User: The target is a tetracyclin repressor-like C-terminal domain-containing protein from unclassified Candidatus Eisenbacteria, possibly just one domain of it: MDDPEHDFWHAVDAIRERDPRYRREAYAFLMAALGHAVASLPAERRMDPQRRHLSGGELVDGAVALARREFGVMAPTVFREWGVTRAEDLGVMVFQLVEAGQLSARPEDRLEDFAGGPDLLERLGDEARTGPGPARA

The starting binder is a nanobody: QVQLVQSGGGLVQAGGSLRLSCAASVRLSVFEWTGWYRQAPGKQRELVADILNDGGTLYADSGKGRFTISRDNAKNTVYLQMNRLKPEDTAVYYCHAEGGLSGMPPAWGQGTQVTVSS

Predicted starting complex, target first:
């Protein structure tokens, strides 16, 4: 275990050989989004072992927040280029990374735990009333 | 399963210092939290300090200003530097590591006795 970045990208490349739906960059973003969401929890929640773990929905919320901050109005376009168009896509990547030993989580959660709430691209700002619209799809 | 192997600890006089170490069998970046809890006789296990994957740190009030948590990702090891120790710091110290997603129990180290004599 010489280089954590090397091990991560090796794992991602192996995942993508079996399932090429998502760009390499999307996996790194997901890891950043998880860390961002955890760091954004209130201190009292982070101090409580019973309350400090994210649900799938909270990870999706964190990914949306980070994407809007990092990509602004381009966030839906970036996600489309990554192949990440539904919240369940984030769930699939989580389970892939767990299986590959790159995340520690028990997959008792189901993909449907990631699917609750408003449409992912709409949350990123790609609504028919405000965003570039279907022409980007 | 993840293995956490602790070292350090022991007997020290009040005012002294100890450094605890916790080596993980996997990369620390697999977890969102790594750190220490402690349990004194007759008391509940309580958080001492955590370090997040992004390097952010959290300290319980009991050790704030005296304890410093750090990590060495190349060695997959987390450290707790404890200075100006008091008899009330006497406890078994457990390192832990946890993922950020719900449904995961923490991994725990074997425990290290710290005894601070007055």
């Amino acid at each position: 275990m010489d280089d954590p970045e090397h091990d991560f990208w090796h794992a991602v490349d192996a995942i993508r050989e079996r399932d090429p739906r998502y760009r390499r960059e999307a996996y790194a973003f997901l890891m950043a989004a998880l860390g961002h969401a955890v760091a954004s929890l209130p201190a009292e929640r982070r101090m409580d072992p019973q309350r400090r773990h994210l649900s799938g929905g909270e990870l999706v919320d964190g990914a949306v927040a980070l994407a809007r901050r990092e990509f602004g109005v381009m966030a839906p376009t970036v996600f489309r280029e990554w192949g990440v168009t539904r919240a369940e896509d984030l769930g699939v990547m989580v389970f892939q990374l767990v299986e590959a030993g790159q995340l520690s989580a028990r997959p008792e959660d189901r993909l449907e735990d990631f699917a609750g709430g408003p449409d992912l691209l709409e949350r990123l700002g790609d609504e028919a009333r405000t965003g570039p619209g279907p022409a980007r799809a | 399963q993840v293995q956490l192997v602790q070292s350090g600890g022991g007997l020290v006089q009040a005012g002294g210092s100890l450094r605890l170490s916790c080596a993980a069998s996997v990369r620390l970046s697999v977890f969102e939290w790594t750190g220490w809890y402690r349990q004194a006789p007759g008391k509940q296990r309580e958080l001492v300090a955590d370090i997040l994957n992004d390097g952010g740190t959290l300290y319980a009030d009991s050790g704030k200003g005296r304890f410093t948590i750090s990590r060495d990702n190349a060695k997959n090891t987390v450290y707790l530097q404890m200075n100006r120790l008091k008899p009330e710091d006497t406890a078994v110290y457990y390192c832990h590591a946890e993922g950020g997603l719900s449904g995961m129990p923490p991994a725990w180290g074997q425990g290290t006795q710290v005894t601070v004599s007055s």

Where does it sit?

Expert: Numbering each chain sequentially, it covers the target's helical Leu34, Val38 and Ala39, the stretch from Arg46 to Leu54, and the loop around Ser104. All structures and outcomes here are computed by structure prediction, not measured. Each mutant is compared with the incumbent, the best design so far.

User: Binder Val30 in CDR1 packs on target Gln102, Leu103 and Ser104, with a backbone hydrogen bond to Ser104. What does V30I do?

Expert: Predicted binding is essentially unchanged. Ile keeps the same contacts, so its extra carbon seems to add nothing. Val stays.

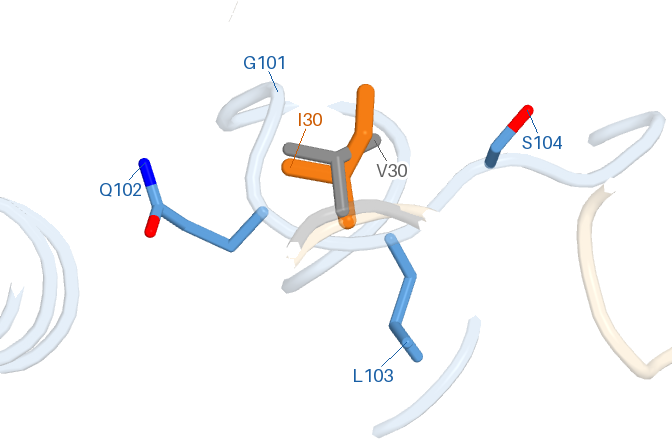
V30I beside target Gln102, Leu103 and Ser104, with the old side chain gray, the new one orange and the target blue. Only one of the repeated predictions is pictured each time, with dashes for its possible hydrogen bonds; the discussion ignores those that don't recur across predictions.

User: And E32W+L101P? Glu32 in CDR1 rests on target Leu34 and Val38, and Leu101 in CDR3 on target Leu34, Leu54, Leu59, Val94 and Ala105.

Expert: Predicted affinity decreases sharply, and the binder has no reliable placement. Tryptophan may crowd the helix, or proline may distort CDR3; the effects cannot be separated.

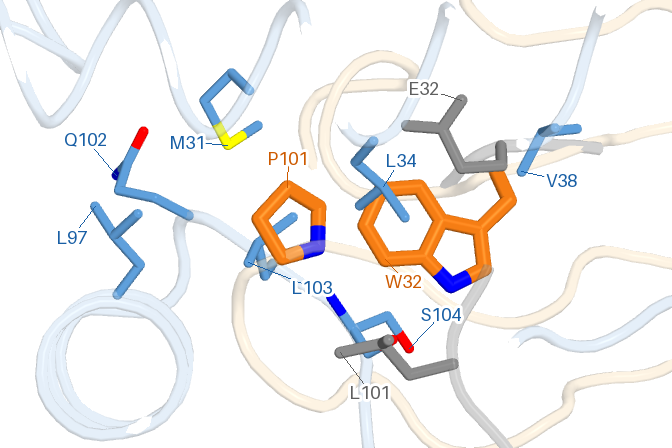
E32W+L101P overlaid on the incumbent's pose, near target Leu34, Val38 and Leu103.

User: Leu52 in CDR2 lies against target Ala39. What about L52H?

Expert: Predicted binding is much weaker, with the pose left uncertain. A polar ring probably suits this nonpolar helix face poorly.

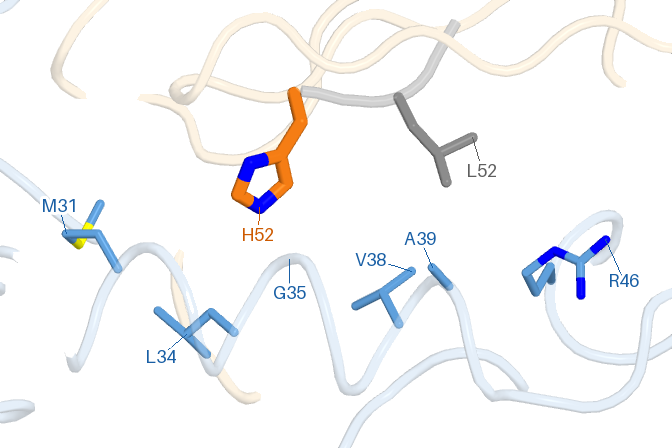
L52H near target Gly35, Val38 and Ala39.

User: Next is L58F+P105R. Leu58 in CDR2 packs on target Arg46 and Met47, while Pro105 in CDR3 grazes target Arg106.

Expert: Predicted affinity decreases, and no dependable pose emerges. Added bulk or repulsion between arginines could be responsible.

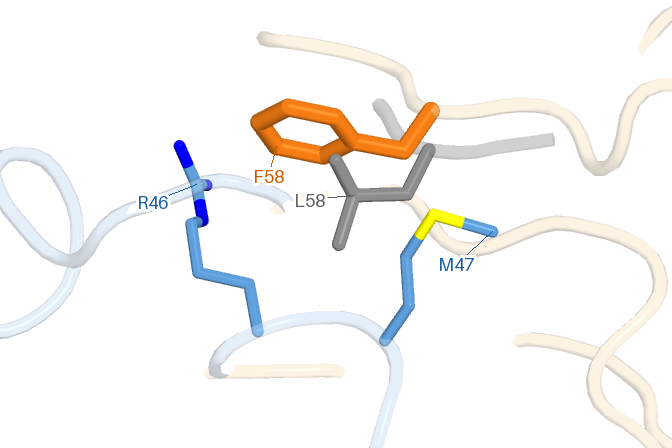
L58F beside target Arg46 and Met47.

User: What if V30R replaces the valine lying on the target's Gln102 to Ser104 loop?

Expert: The mutant has weaker predicted binding and no settled pose. A long, charged chain likely fits badly where compact hydrophobic ones sit well.

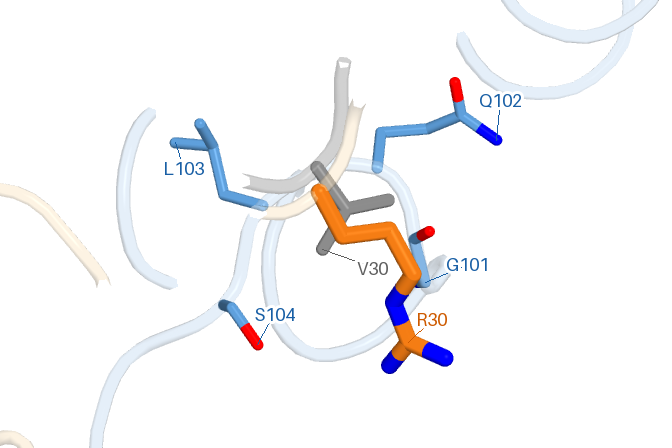
V30R with target Gln102, Leu103 and Ser104.

User: Trp33 in CDR1 packs on target Val38 and Arg52. How does W33Y fare?

Expert: Predicted binding is much stronger, making this the incumbent. Tyr retains both contacts and hydrogen-bonds to the backbone of target Arg52, while binder Gly99 gains a backbone hydrogen bond to target His53. The smaller ring with its hydroxyl probably seats better.

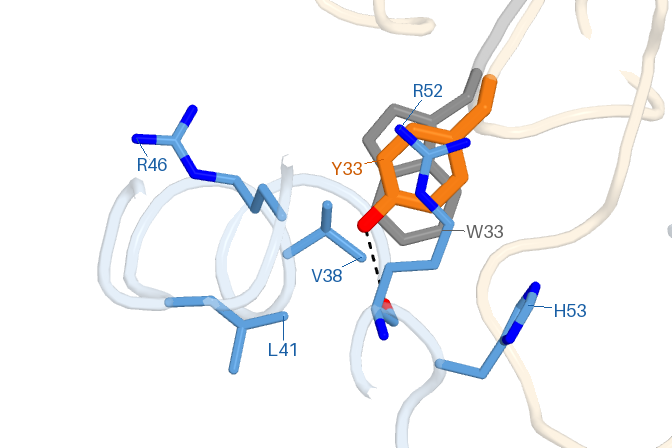
W33Y among target Val38, Arg52 and His53.

User: Met104 in CDR3 touches target Ala105 and Arg106. What does M104E change?

Expert: Predicted affinity holds steady, so Met stays. Glu keeps both contacts and hydrogen-bonds to target Ala105's backbone, perhaps only repaying the cost of shedding water.

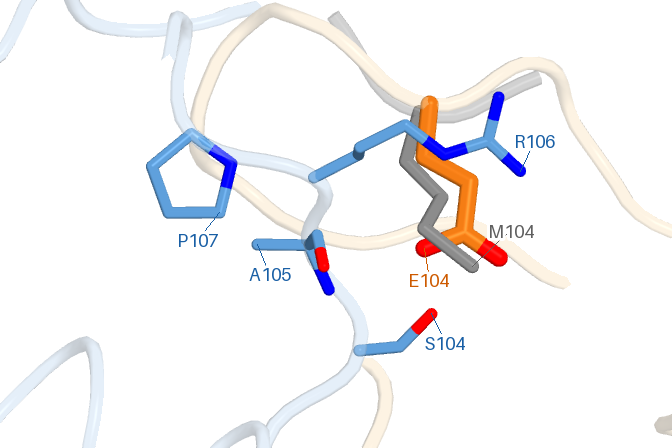
M104E beside target Ala105 and Arg106.

User: And V30Q, where valine packs on target Gln102, Leu103 and Ser104?

Expert: Here predicted affinity decreases greatly. Gln keeps the backbone bond to target Ser104 and adds one to target Gly101's backbone, but packs only on Leu103. Nonpolar packing seems to matter more than an extra hydrogen bond.

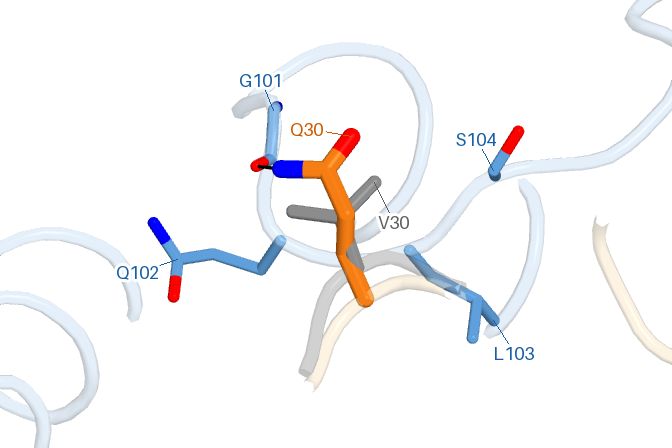
V30Q with target Gly101, Leu103 and Ser104.

User: Consider D50Q+S102F. Asp50 in CDR2 forms a salt bridge with target Arg52, and Ser102 in CDR3 pairs backbones with target Leu54.

Expert: Predicted binding is far weaker, without a trustworthy pose. The lost charge, the bulky ring or both may be at fault.

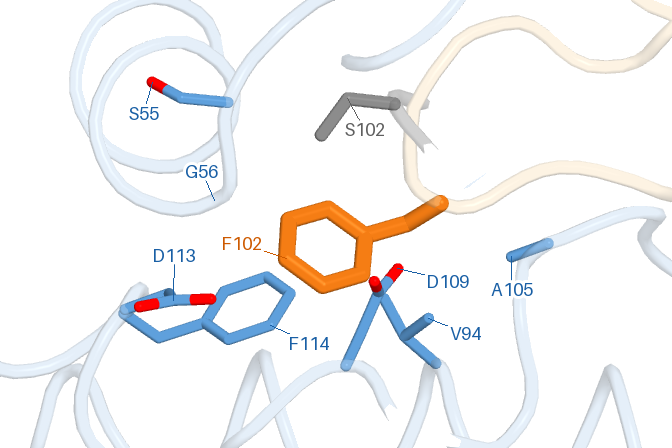
S102F overlaid on the incumbent's pose, near target Ser55, Gly56 and Val94.

User: His96 in CDR3 only brushes target Arg52. What comes of H96E?

Expert: Predicted affinity decreases. Glu does form a salt bridge with that arginine, but binder Gly99 loses its bond to target His53. With binder Asp50 and Glu98 already there, a third acid may overcrowd the charges.

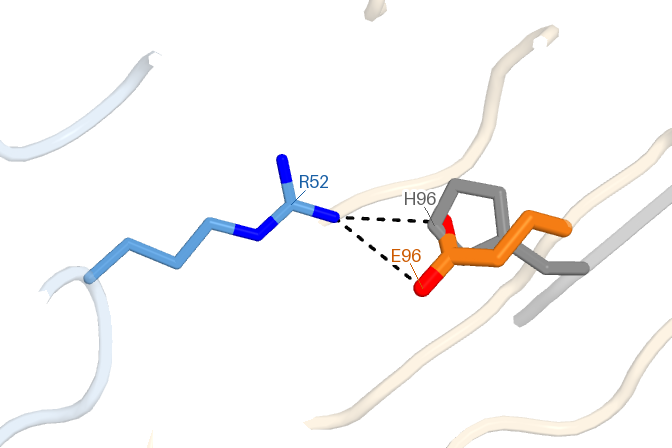
H96E facing target Arg52.

User: Asn53 in CDR2 has no consistent contact with the target. What about N53R?

Expert: Predicted binding is stronger, and this mutant becomes the incumbent. Arg packs on target Met31 and hydrogen-bonds to its backbone, apparently reaching a surface that Asn is too short for.

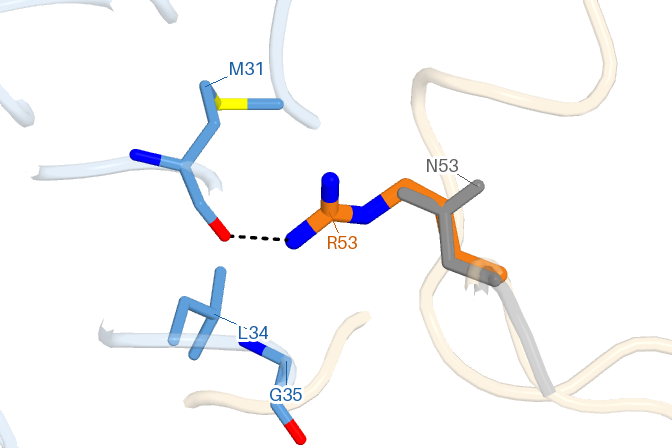
N53R near target Met31, Leu34 and Gly35.

User: Now V30I+L101F. Val30 still lies on the target's Gln102 to Ser104 loop, and Leu101 on target Leu34, Leu54, Leu59 and Val94.

Expert: Predicted affinity is about the same, so neither is kept. Ile matches Val's contacts, and Phe swaps target Val94 for Pro107. Binder Gly103 gains a backbone bond to target Arg106 as binder Ser102 loses one to target Leu54, plausibly an even trade.

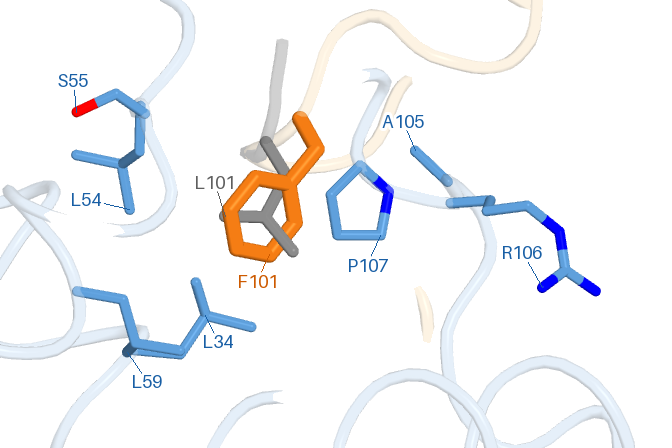
L101F from the double mutant, among target Leu34, Leu54, Leu59 and Pro107.

User: Tyr33 packs on target Val38 and Arg52 and bonds to the latter's backbone. What does Y33P do?

Expert: Predicted binding becomes much weaker. Pro touches both residues but lacks the hydrogen bond. Binder Glu98 also loses its salt bridge and binder Arg53 its bond to target Met31, despite new bonds from binder Tyr37. The aromatic ring probably helps organize the surrounding interface.

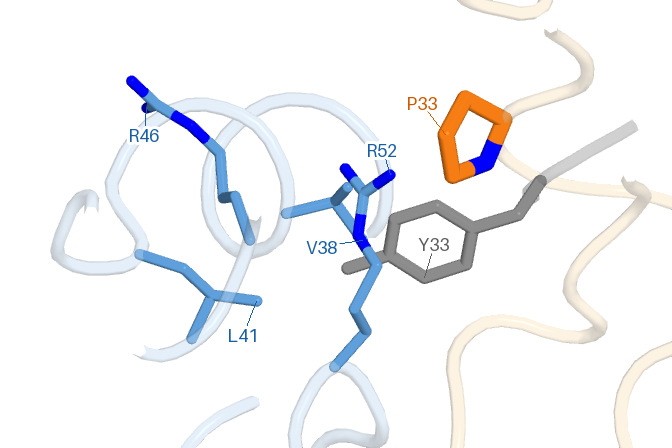
Y33P beside target Val38 and Arg52.

User: What about L101F alone, replacing the leucine on target Leu34, Leu54, Leu59 and Val94?

Expert: There is no appreciable change in predicted binding, and Leu stays. Phe keeps those contacts and reaches target Arg106 and Pro107, but binder Ser102 again loses its backbone pairing. The patch seems to accept a larger hydrophobe without rewarding it.

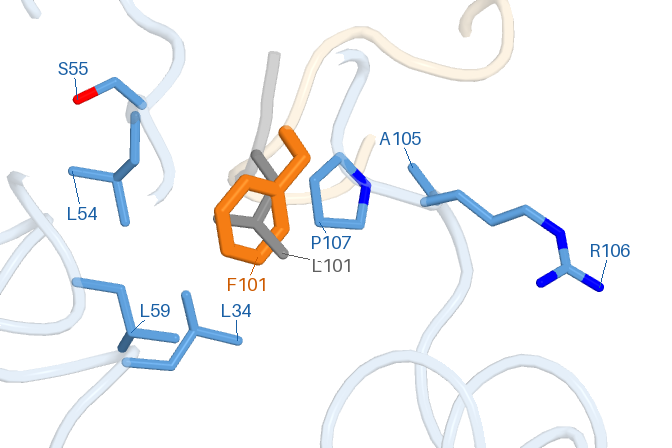
L101F among target Leu34, Leu54, Arg106 and Pro107.

User: And D50Q alone, at the aspartate that bridges to target Arg52?

Expert: Predicted affinity decreases steeply. Gln hydrogen-bonds to target Arg52 and the backbone of target Arg46, but neutral bonds evidently cannot replace the charge pair. This mutation could by itself account for the result with D50Q+S102F.

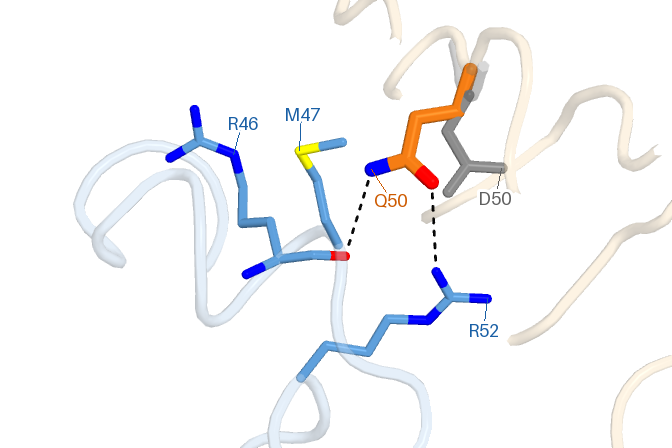
D50Q with target Arg46, Met47 and Arg52.

User: Glu98 in CDR3 has a salt bridge to target Arg52 and a hydrogen bond to target His53. How about E98D?

Expert: Predicted binding is weaker. Asp keeps the histidine bond but loses the salt bridge, likely because it is one carbon shorter. Binder Leu101 also slips off target Val94.

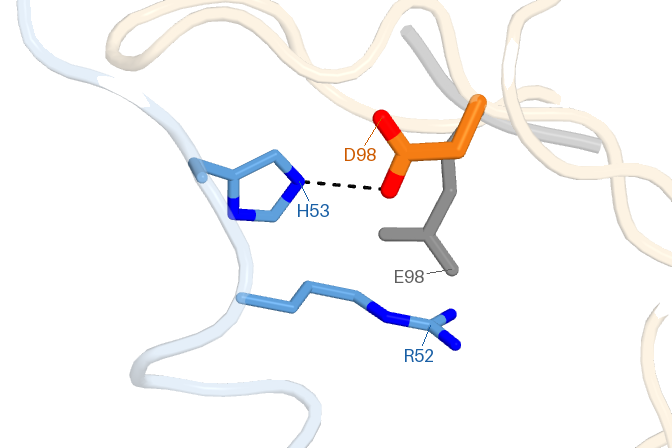
E98D near target Arg52 and His53.

User: What about S102K+M104S? Ser102 hydrogen-bonds to target Leu54's backbone, and Met104 packs on target Ala105.

Expert: Predicted affinity increases, giving a new incumbent. Lys preserves the backbone pairing and lies along target His53, Leu54 and Ser55, while the new serine only skims the target. Lysine's long chain may supply useful packing, but neither mutation is tested alone.

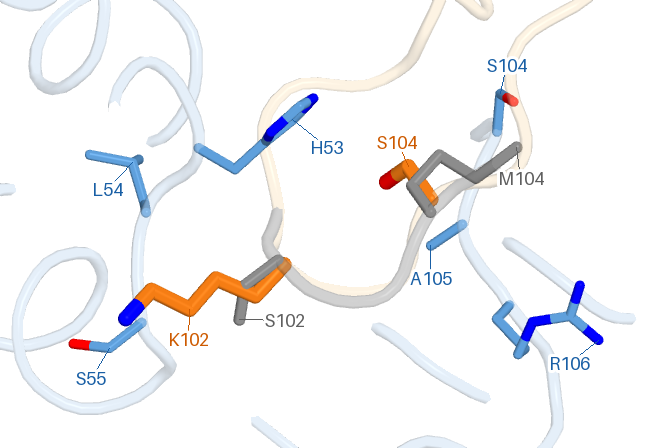
S102K+M104S with target His53, Leu54, Ser55, Ala105 and Arg106.

User: Which design is best overall, and what does this target want?

Expert: The best carries W33Y+N53R+S102K+M104S, with a confidently modelled interface and much stronger predicted binding than the start: QVQLVQSGGGLVQAGGSLRLSCAASVRLSVFEYTGWYRQAPGKQRELVADILRDGGTLYADSGKGRFTISRDNAKNTVYLQMNRLKPEDTAVYYCHAEGGLKGSPPAWGQGTQVTVSS

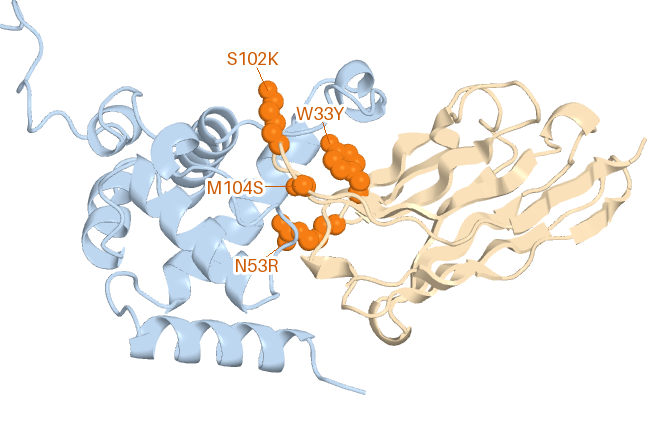
The final complex, with the target pale blue, the binder pale orange and the changed side chains as orange spheres.

The predictions favor surrounding target Arg52 with binder Asp50 and Glu98 for charge pairing, and Tyr33 for packing and a backbone hydrogen bond. They favor compact hydrophobes at binder positions 30 and 52, Leu or Phe at 101 against the target's leucine patch, and Arg at 53 to reach target Met31. Binder Lys102 and Ser104 are favored as a pair, with CDR3's backbone still bonded to target Leu54.

They disfavor neutralizing binder Asp50, shortening Glu98, adding an acid at 96, proline at 33, histidine at 52 and long polar chains at 30. A new hydrogen bond or salt bridge is no guarantee of better predicted binding when existing contacts are lost to make it.